Nanobody designs against an XRE family transcriptional regulator

A tyrosine at the start of a short helix, just after a threonine-bearing loop, was the most distinctive residue of the site. The target was a DNA-binding XRE family transcriptional regulator from Bacteroidales, possibly one domain of it, and the binder was a nanobody. All structures and binding outcomes here came from computation, and none was measured.

Target sequence: MLRIKEVLKEKGKTIQLLSDEVGITYANMNNIVNEKSTPSLPTLQKIAEALQVPIVELFEPQVMPDSNVIMCPKCGTRLEIKEKE

Starting nanobody: QVQLQESGGGLVQAGDSLRLSCTTSGSVSRIHEWGWFRQAPGEEREFGASITRGGYTEYADSVKGRFTISRDNAKNTVYLQMNSLKAEDTAVYYCAAFEYLTSGYYEPKEYWGQGTQVTVSS

Here is the predicted structure of the unmutated complex.
């Protein structure tokens, strides 16, 4: 559901550094990153800011089963993979 | 080297209080943060509470308001005061210590105790 661990890896950032930047303990951030608790929306916003990504990047994309259409998790807009643009 | 020893577990009744202790020995000055975690049978180990060397604390929502983490720097001991215990608090409680490594380039080095059983009967 959440992609925080993957984004950390992509950015080359440790959980410890993220926790320091967000202002919570390492133990709590590790719990969040390993999906053992659900962060509050304010905490999730701080995580996105510290990782320098839009908050939508912290979520796994939702793919429609019977088409090349995906839904933007934030706005719900249908995005067609096949060359609409 | 850092070693942790938990104590204070046992069998209590719902509504009772219990205080867990975790004594740190060895290279204690290297430790930046301590935590209490718990694991019920068939479940994953879950975060309960943590405290930094500077005294900043955080709690899981499930224990907030009932549990208090504290630290006695002179004794190198971290406590978990558990009040208003419920059957759902039954678990093995683990003390952890975290050594932050230089510049955060690597994840902290983790040290774990062997656990102490807390059983809360109805």
């Amino acid at each position: 559901m959440l992609r925080i661990k993957e984004v950390l890896k992509e950015k080359g950032k440790t959980i410890q550094l993220l926790s320091d930047e967000v202002g919570i303990t390492y133990a709590n951030m590790n719990n969040i990153v390993n999906e053992k608790s659900t962060p509050s929306l304010p905490t999730l916003q701080k995580i996105a800011e510290a990782l320098q990504v839009p908050i939508v990047e912290l979520f796994e994309p939702q793919v429609m089963p019977d088409s090349n259409v995906i839904m933007c998790p934030k706005c719900g807009t249908r995005l067609e993979i096949k060359e609409k643009e | 080297q850092v070693q942790l020893q938990e104590s204070g577990g046992g069998l209590v009744q719902a509504g009772d209080s219990l205080r867990l202790s975790c004594t740190t020995s060895g290279s204690v000055s290297r430790i930046h943060e301590w935590g209490w975690f718990r694991q019920a049978p068939g479940e994953e180990r879950e975060f309960g509470a943590s405290i930094t060397r500077g005294g900043y604390t955080e709690y899981a929502d499930s224990v907030k308001g009932r549990f208090t983490i504290s630290r006695d720097n002179a004794k190198n001991t971290v406590y978990l005061q558990m009040n208003s215990l419920k059957a759902e608090d039954t678990a093995v409680y683990y003390c952890a210590a975290f050594e932050y490594l230089t510049s955060g380039y690597y994840e902290p080095k983790e040290y774990w105790g062997q656990g102490t059983q807390v059983t809360v009967s109805s």

Residues are numbered sequentially along each chain, not by an antibody scheme. Each design mutated the working design, meaning the best nanobody so far, and was compared with it.

Design 1. S103F, G104Y, E107N and P108Y, all in CDR3, were predicted to destabilize the complex severely. No reliable pose emerged. Gly104 had made a backbone hydrogen bond to target Thr14, Glu107 had hydrogen-bonded to the backbone of target Ile15 and Gln16, and Pro108 had rested against target Gln16 and Tyr26. The added aromatic rings may have crowded this edge of the site. The starting nanobody was retained.

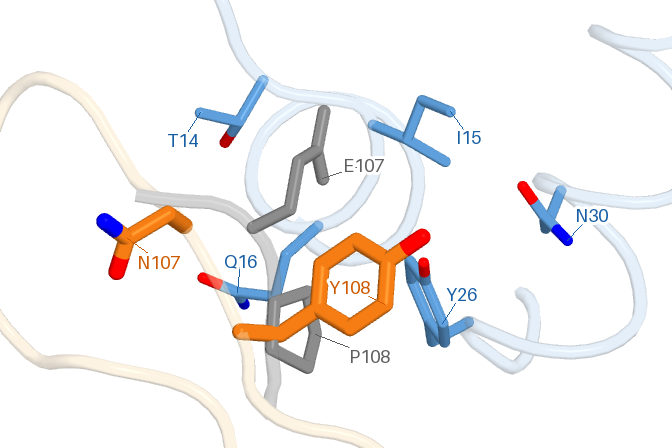
E107N and P108Y laid onto the earlier pose near target Thr14, Ile15, Gln16 and Tyr26, with old side chains gray, new ones orange and target residues blue. The close-ups each come from a single predicted structure, whose polar contacts are dashed; the text counts only contacts that most of the models share.

Design 2. The CDR3 pair Y100V and E110R was predicted to diminish binding sharply and was dropped. Tyr100 had lain against target Gln16 and Tyr26, and Glu110 had hydrogen-bonded to that same tyrosine. Valine offers less surface than a ring, and arginine reverses the charge, but without a dependable pose the two effects could not be separated.

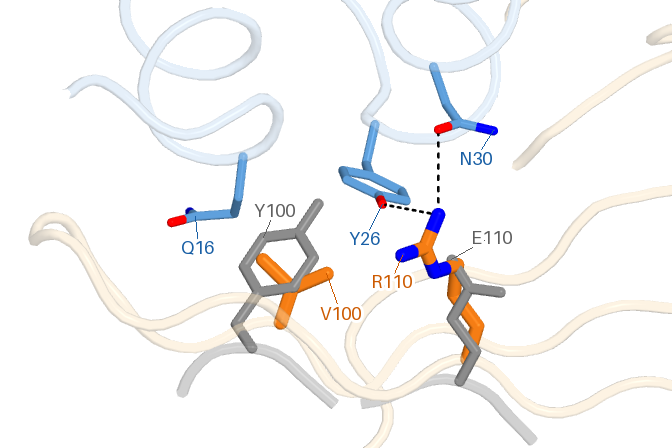
E110R and Y100V with target Gln16, Tyr26 and Asn30.

Design 3. With F98L and P108L in CDR3, a large predicted loss of stability followed, and the pair was discarded. Both original residues had touched target Tyr26, and the variant could not be placed with confidence. Leucine is also nonpolar, so the flat face of phenylalanine or the backbone restraint of proline may have been what mattered.

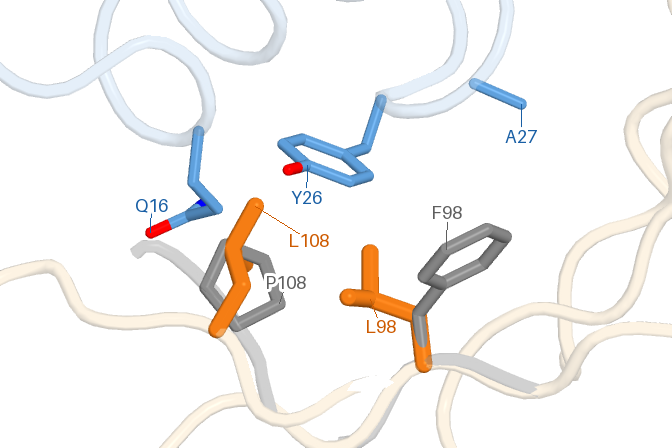
P108L and F98L laid onto the earlier pose beside target Gln16, Tyr26 and Ala27.

Design 4. E107Y and P108V were predicted to destabilize the complex greatly, leaving the working design unchanged. The pose was again uncertain. The carboxylate of Glu107 had suited the backbone of target Ile15 and Gln16, since exposed amides at the start of a helix welcome acceptors. Tyrosine probably could not imitate this, though the proline was lost too.

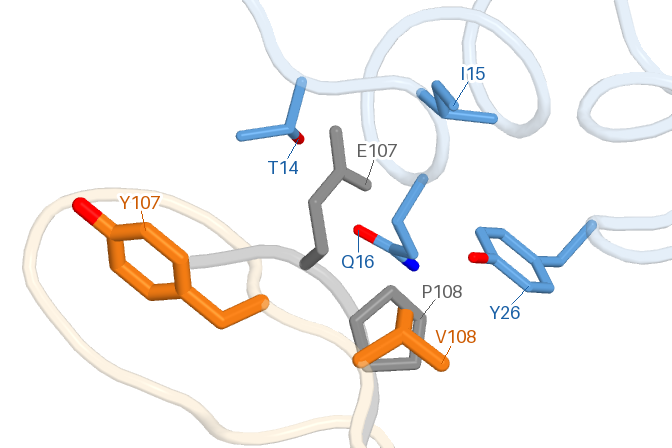
E107Y and P108V with target Thr14, Ile15, Gln16 and Tyr26.

Design 5. Y100F and L101S in CDR3 were predicted to boost binding, and this became the working design. Phe100 covered target Gln16 and Tyr26 as the tyrosine had, so the hydroxyl seemed dispensable. Leu101 had made no lasting contact, whereas Ser101 formed a backbone hydrogen bond to target Gln16. A small polar residue may have let the loop settle closer.

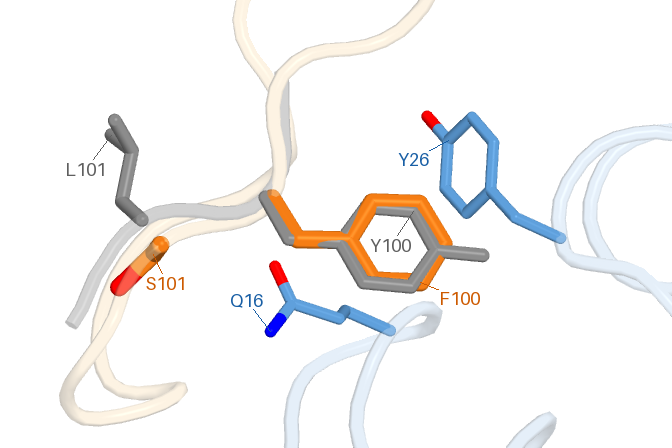
Y100F and L101S with target Gln16 and Tyr26.

Design 6. E107T together with P108Y was predicted to diminish binding heavily and was rejected. No trustworthy pose was found. Threonine may have been too short to reach the backbone of target Ile15 and Gln16, and tyrosine too large for the proline's place beside target Tyr26.

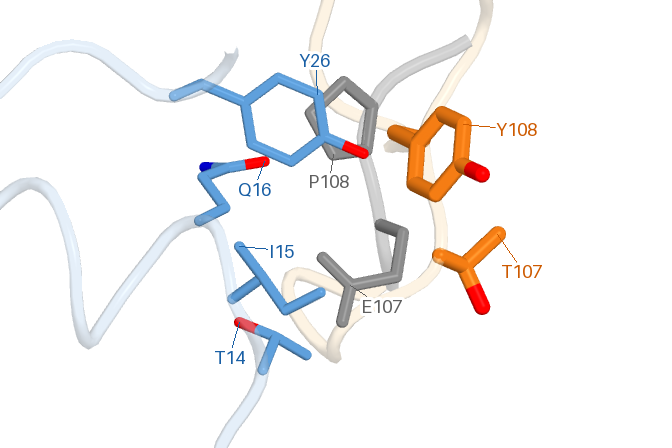
P108Y and E107T laid onto the earlier pose near target Thr14, Ile15, Gln16 and Tyr26.

Design 7. In CDR2, Y56L and E58D were predicted to stabilize the complex, and both were carried forward. Tyr56 had been resting on target Thr25, and Leu56 reached Ile24 as well. Asp58 gave up the glutamate's contact with target Ile24 but kept its hydrogen bonds to Asn28 and to the side chain and backbone of Thr25. Nanobody Thr52 also settled against target Thr25, while framework Arg45 lost its backbone hydrogen bond to target Lys36. The smaller side chains plausibly fitted this loop more snugly.

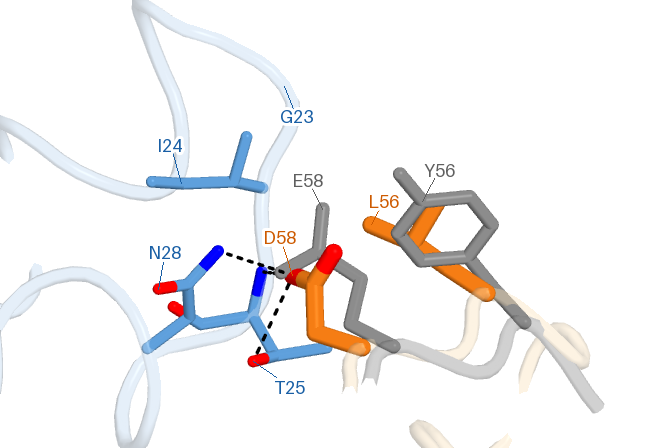
E58D and Y56L with target Gly23, Ile24, Thr25 and Asn28.

Design 8. T52K and L56A in CDR2, with G104L and Y106D in CDR3, were predicted to destabilize the complex substantially and were set aside. Lys52 gained a salt bridge to target Asp20, and framework Phe37 met target Ala27. However, Ala56 only grazed target Thr25, Leu104 lacked the glycine's bond to target Thr14, and Glu107 lost its hydrogen bonds to the target backbone. These losses apparently outweighed the gains.

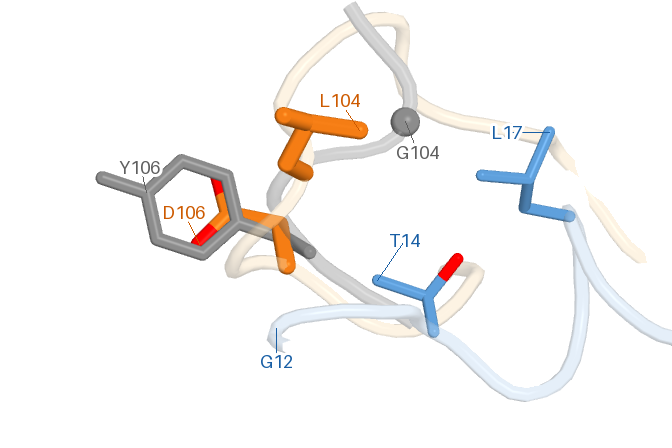
G104L and Y106D near target Gly12, Thr14 and Leu17, with the old binder laid onto the new pose.

Design 9. Combining D58L, F100N, S101N and P108F was predicted to diminish binding drastically, so none was kept. The variant had no convincing pose. Leucine could not supply the hydrogen bonds of Asp58 to target Thr25 and Asn28, and both nanobody rings lying across target Gln16 and Tyr26 had been replaced. Either change could have been enough.

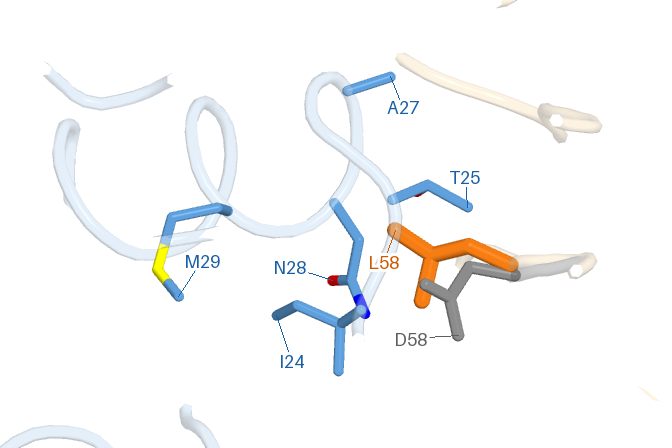
D58L laid onto the earlier pose among target Ile24, Thr25, Ala27, Asn28 and Met29.

Design 10. S103D and Y106H in CDR3 left predicted binding essentially unchanged and were not adopted. Position 103 made no persistent contact as either residue, and His106 brushed target Thr14 and Gln16 as the tyrosine had. Framework Glu44 lost its salt bridge to target Lys36, which suggested that this pairing contributed little.

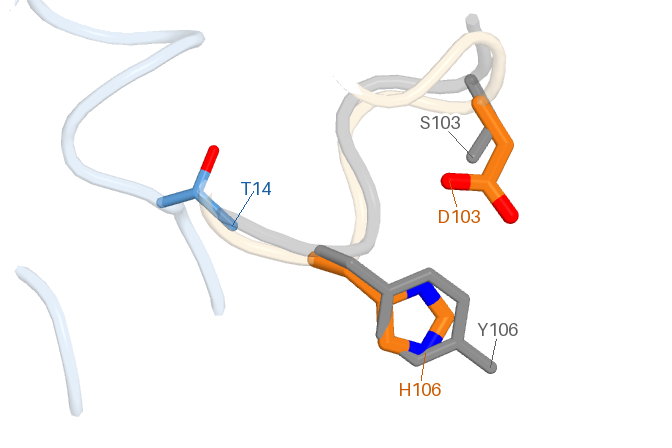
Y106H and S103D near target Thr14.

Design 11. S50A and T52S in CDR2, plus Y105F and Y106D in CDR3, were predicted neither to stabilize nor to destabilize the complex appreciably. The working design stood. Ala50 still touched target Thr25 but lacked the serine's hydrogen bond, and Ser52 no longer reached it, so these contacts appeared secondary. Nanobody positions 105 and 106 stayed at the fringe, near target Thr14.

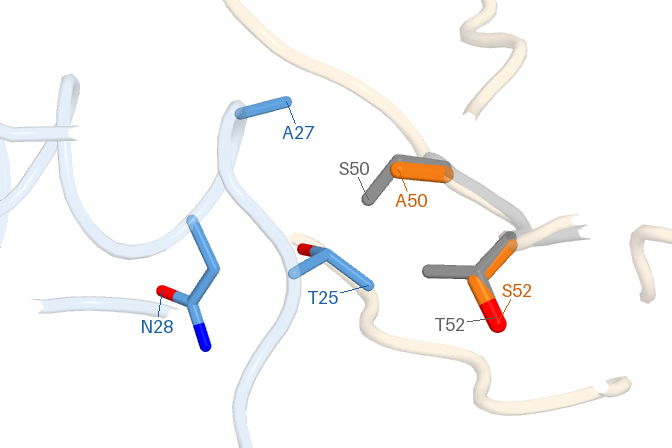
S50A and T52S with target Thr25, Ala27 and Asn28.

Design 12. S50T, L56V, D58R and S101A brought a steep predicted fall in binding and were abandoned. No pose could be trusted. Arginine put a long, positive donor where Asp58 had accepted hydrogen bonds from target Thr25 and Asn28. That was a likely cause, although branched side chains at nanobody positions 50 and 56 may also have fitted poorly.

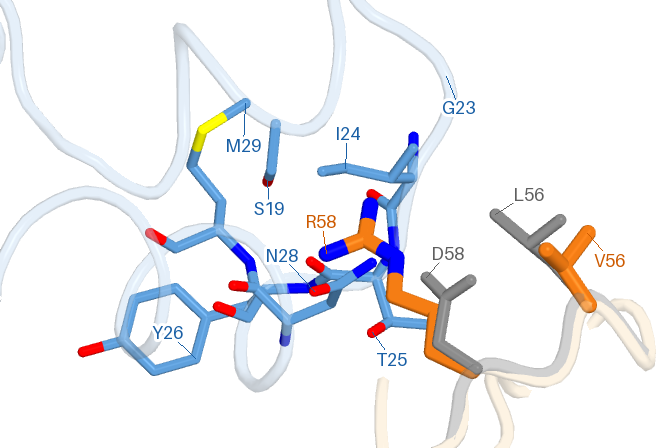
D58R and L56V laid onto the earlier pose near target Gly23, Ile24, Thr25, Tyr26 and Asn28.

Design 13. For Y105R and E107Q, predicted stability stayed about level, and the working design was retained. Arg105 merely skimmed target Thr14, like the tyrosine before it. Gln107 lacked the glutamate's bonds to the backbone of target Ile15 and Gln16, and nanobody Ser101 and Pro108 lost their hold on Gln16. The contacts did not explain why this cost so little, but the result argued against blaming position 107 alone for earlier losses.

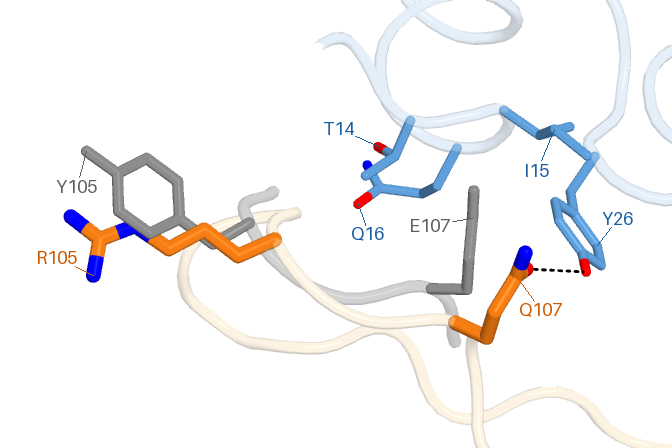
E107Q and Y105R with target Thr14, Ile15, Gln16 and Tyr26.

Design 14. F100Y, T102P, Y105S and Y106H, all in CDR3, were predicted to boost binding and formed the new working design. The restored Tyr100 lay against target Gln16 and Tyr26, Pro102 stayed clear of the target, and Ser105 and His106 remained peripheral. No new contact accounted for the gain. Proline may have stiffened the loop in a useful shape, but no single mutation could be credited.

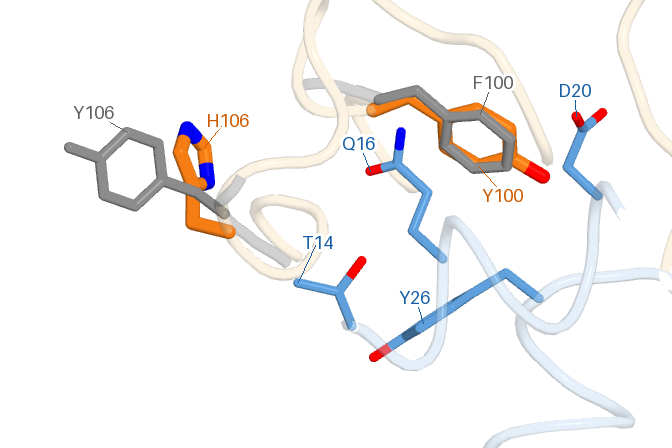
F100Y and Y106H with target Thr14, Gln16, Asp20 and Tyr26.

Design 15. Y100W and P108T were predicted to destabilize the complex strongly and were not kept. Each original residue had spanned target Gln16 and Tyr26, whereas Trp100 touched only Gln16 and Thr108 only Tyr26. Nanobody Glu107 lost its contact with target Thr14 and its bond to the Ile15 backbone, and framework Phe47 slipped off target Asn28. A larger ring and a looser backbone may have shifted the whole fit.

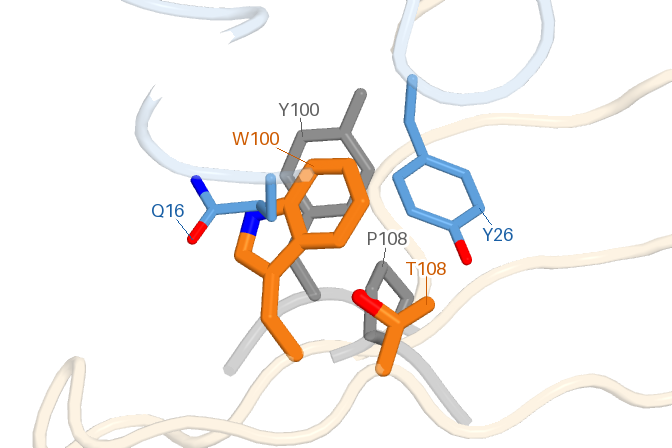
P108T and Y100W with target Gln16 and Tyr26.

Design 16. L56M, D58Y, E107D and E110I were predicted to diminish binding severely and were discarded. The variant found no credible pose. Glu110 had by then been only marginally in touch with target Tyr26. More likely culprits were the bulky Tyr58 beside target Thr25 and Asn28, or the shorter reach of Asp107 toward the target backbone.

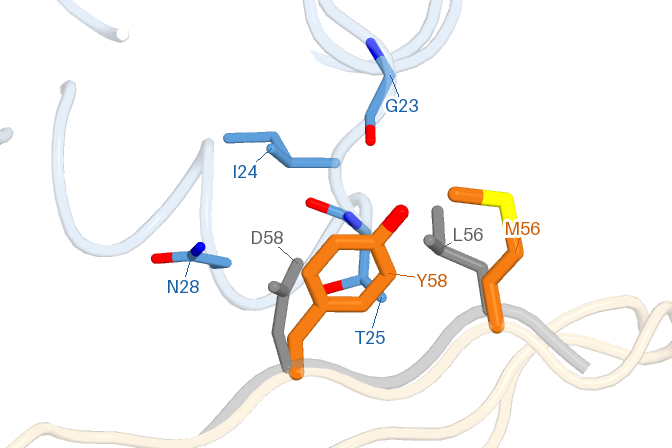
D58Y and L56M laid onto the earlier pose near target Gly23, Ile24, Thr25 and Asn28.

Design 17. E33W in CDR1, paired with D58Y, was predicted to destabilize the complex profoundly, and the working design stayed. Glu33 had hydrogen-bonded to the backbone of target Tyr26 and Ala27, with Asp58 bound alongside at target Thr25 and Asn28. Exchanging both acids for aromatics probably left this helix end crowded and short of acceptors, and no reliable pose remained.

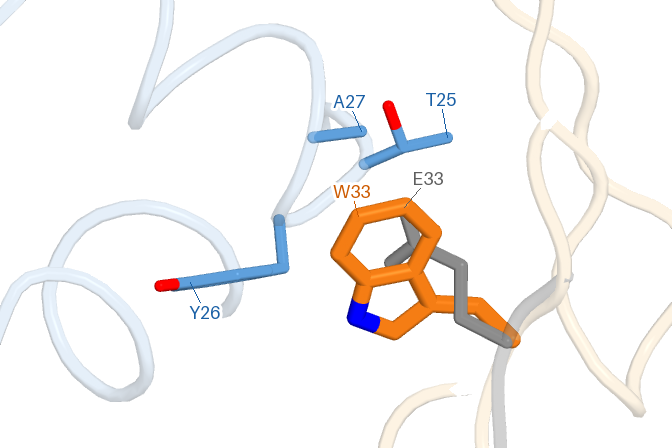
E33W laid onto the earlier pose beside target Thr25, Tyr26 and Ala27.

Design 14 was the best overall, with a confidently modelled interface and far better predicted binding than the start. It carried Y56L, E58D, L101S, T102P, Y105S and Y106H, position 100 having returned to tyrosine.

Final nanobody: QVQLQESGGGLVQAGDSLRLSCTTSGSVSRIHEWGWFRQAPGEEREFGASITRGGLTDYADSVKGRFTISRDNAKNTVYLQMNSLKAEDTAVYYCAAFEYSPSGSHEPKEYWGQGTQVTVSS

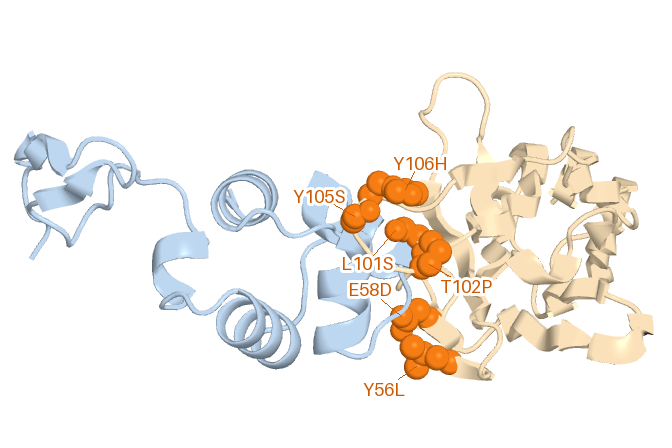
The whole final complex, with the target pale blue, the nanobody pale orange and side chains that differ from the start as orange spheres.

For this target, the predictions favored acidic side chains at the helix start spanning its Thr25 to Asn28, supplied by nanobody Glu33 and Asp58. Leu56 covered target Ile24 and Thr25, and framework Phe47 lay over target Ala27, Asn28 and Asn31. Around target Tyr26 and Gln16, they favored compact rings: Phe98, tyrosine or phenylalanine at 100, and Pro108. Small Ser101 and Gly104 made backbone hydrogen bonds to target Gln16 and Thr14, and Glu107 bound the neighboring target backbone, though glutamine was tolerated. Nanobody positions 103, 105 and 106 accepted varied side chains.

The predictions disfavored every design that replaced Pro108, put a non-acidic residue at 58, enlarged Gly104, or moved beyond tyrosine and phenylalanine at 100. Those mutations always came with others, so they are best treated as patterns to avoid rather than as isolated effects.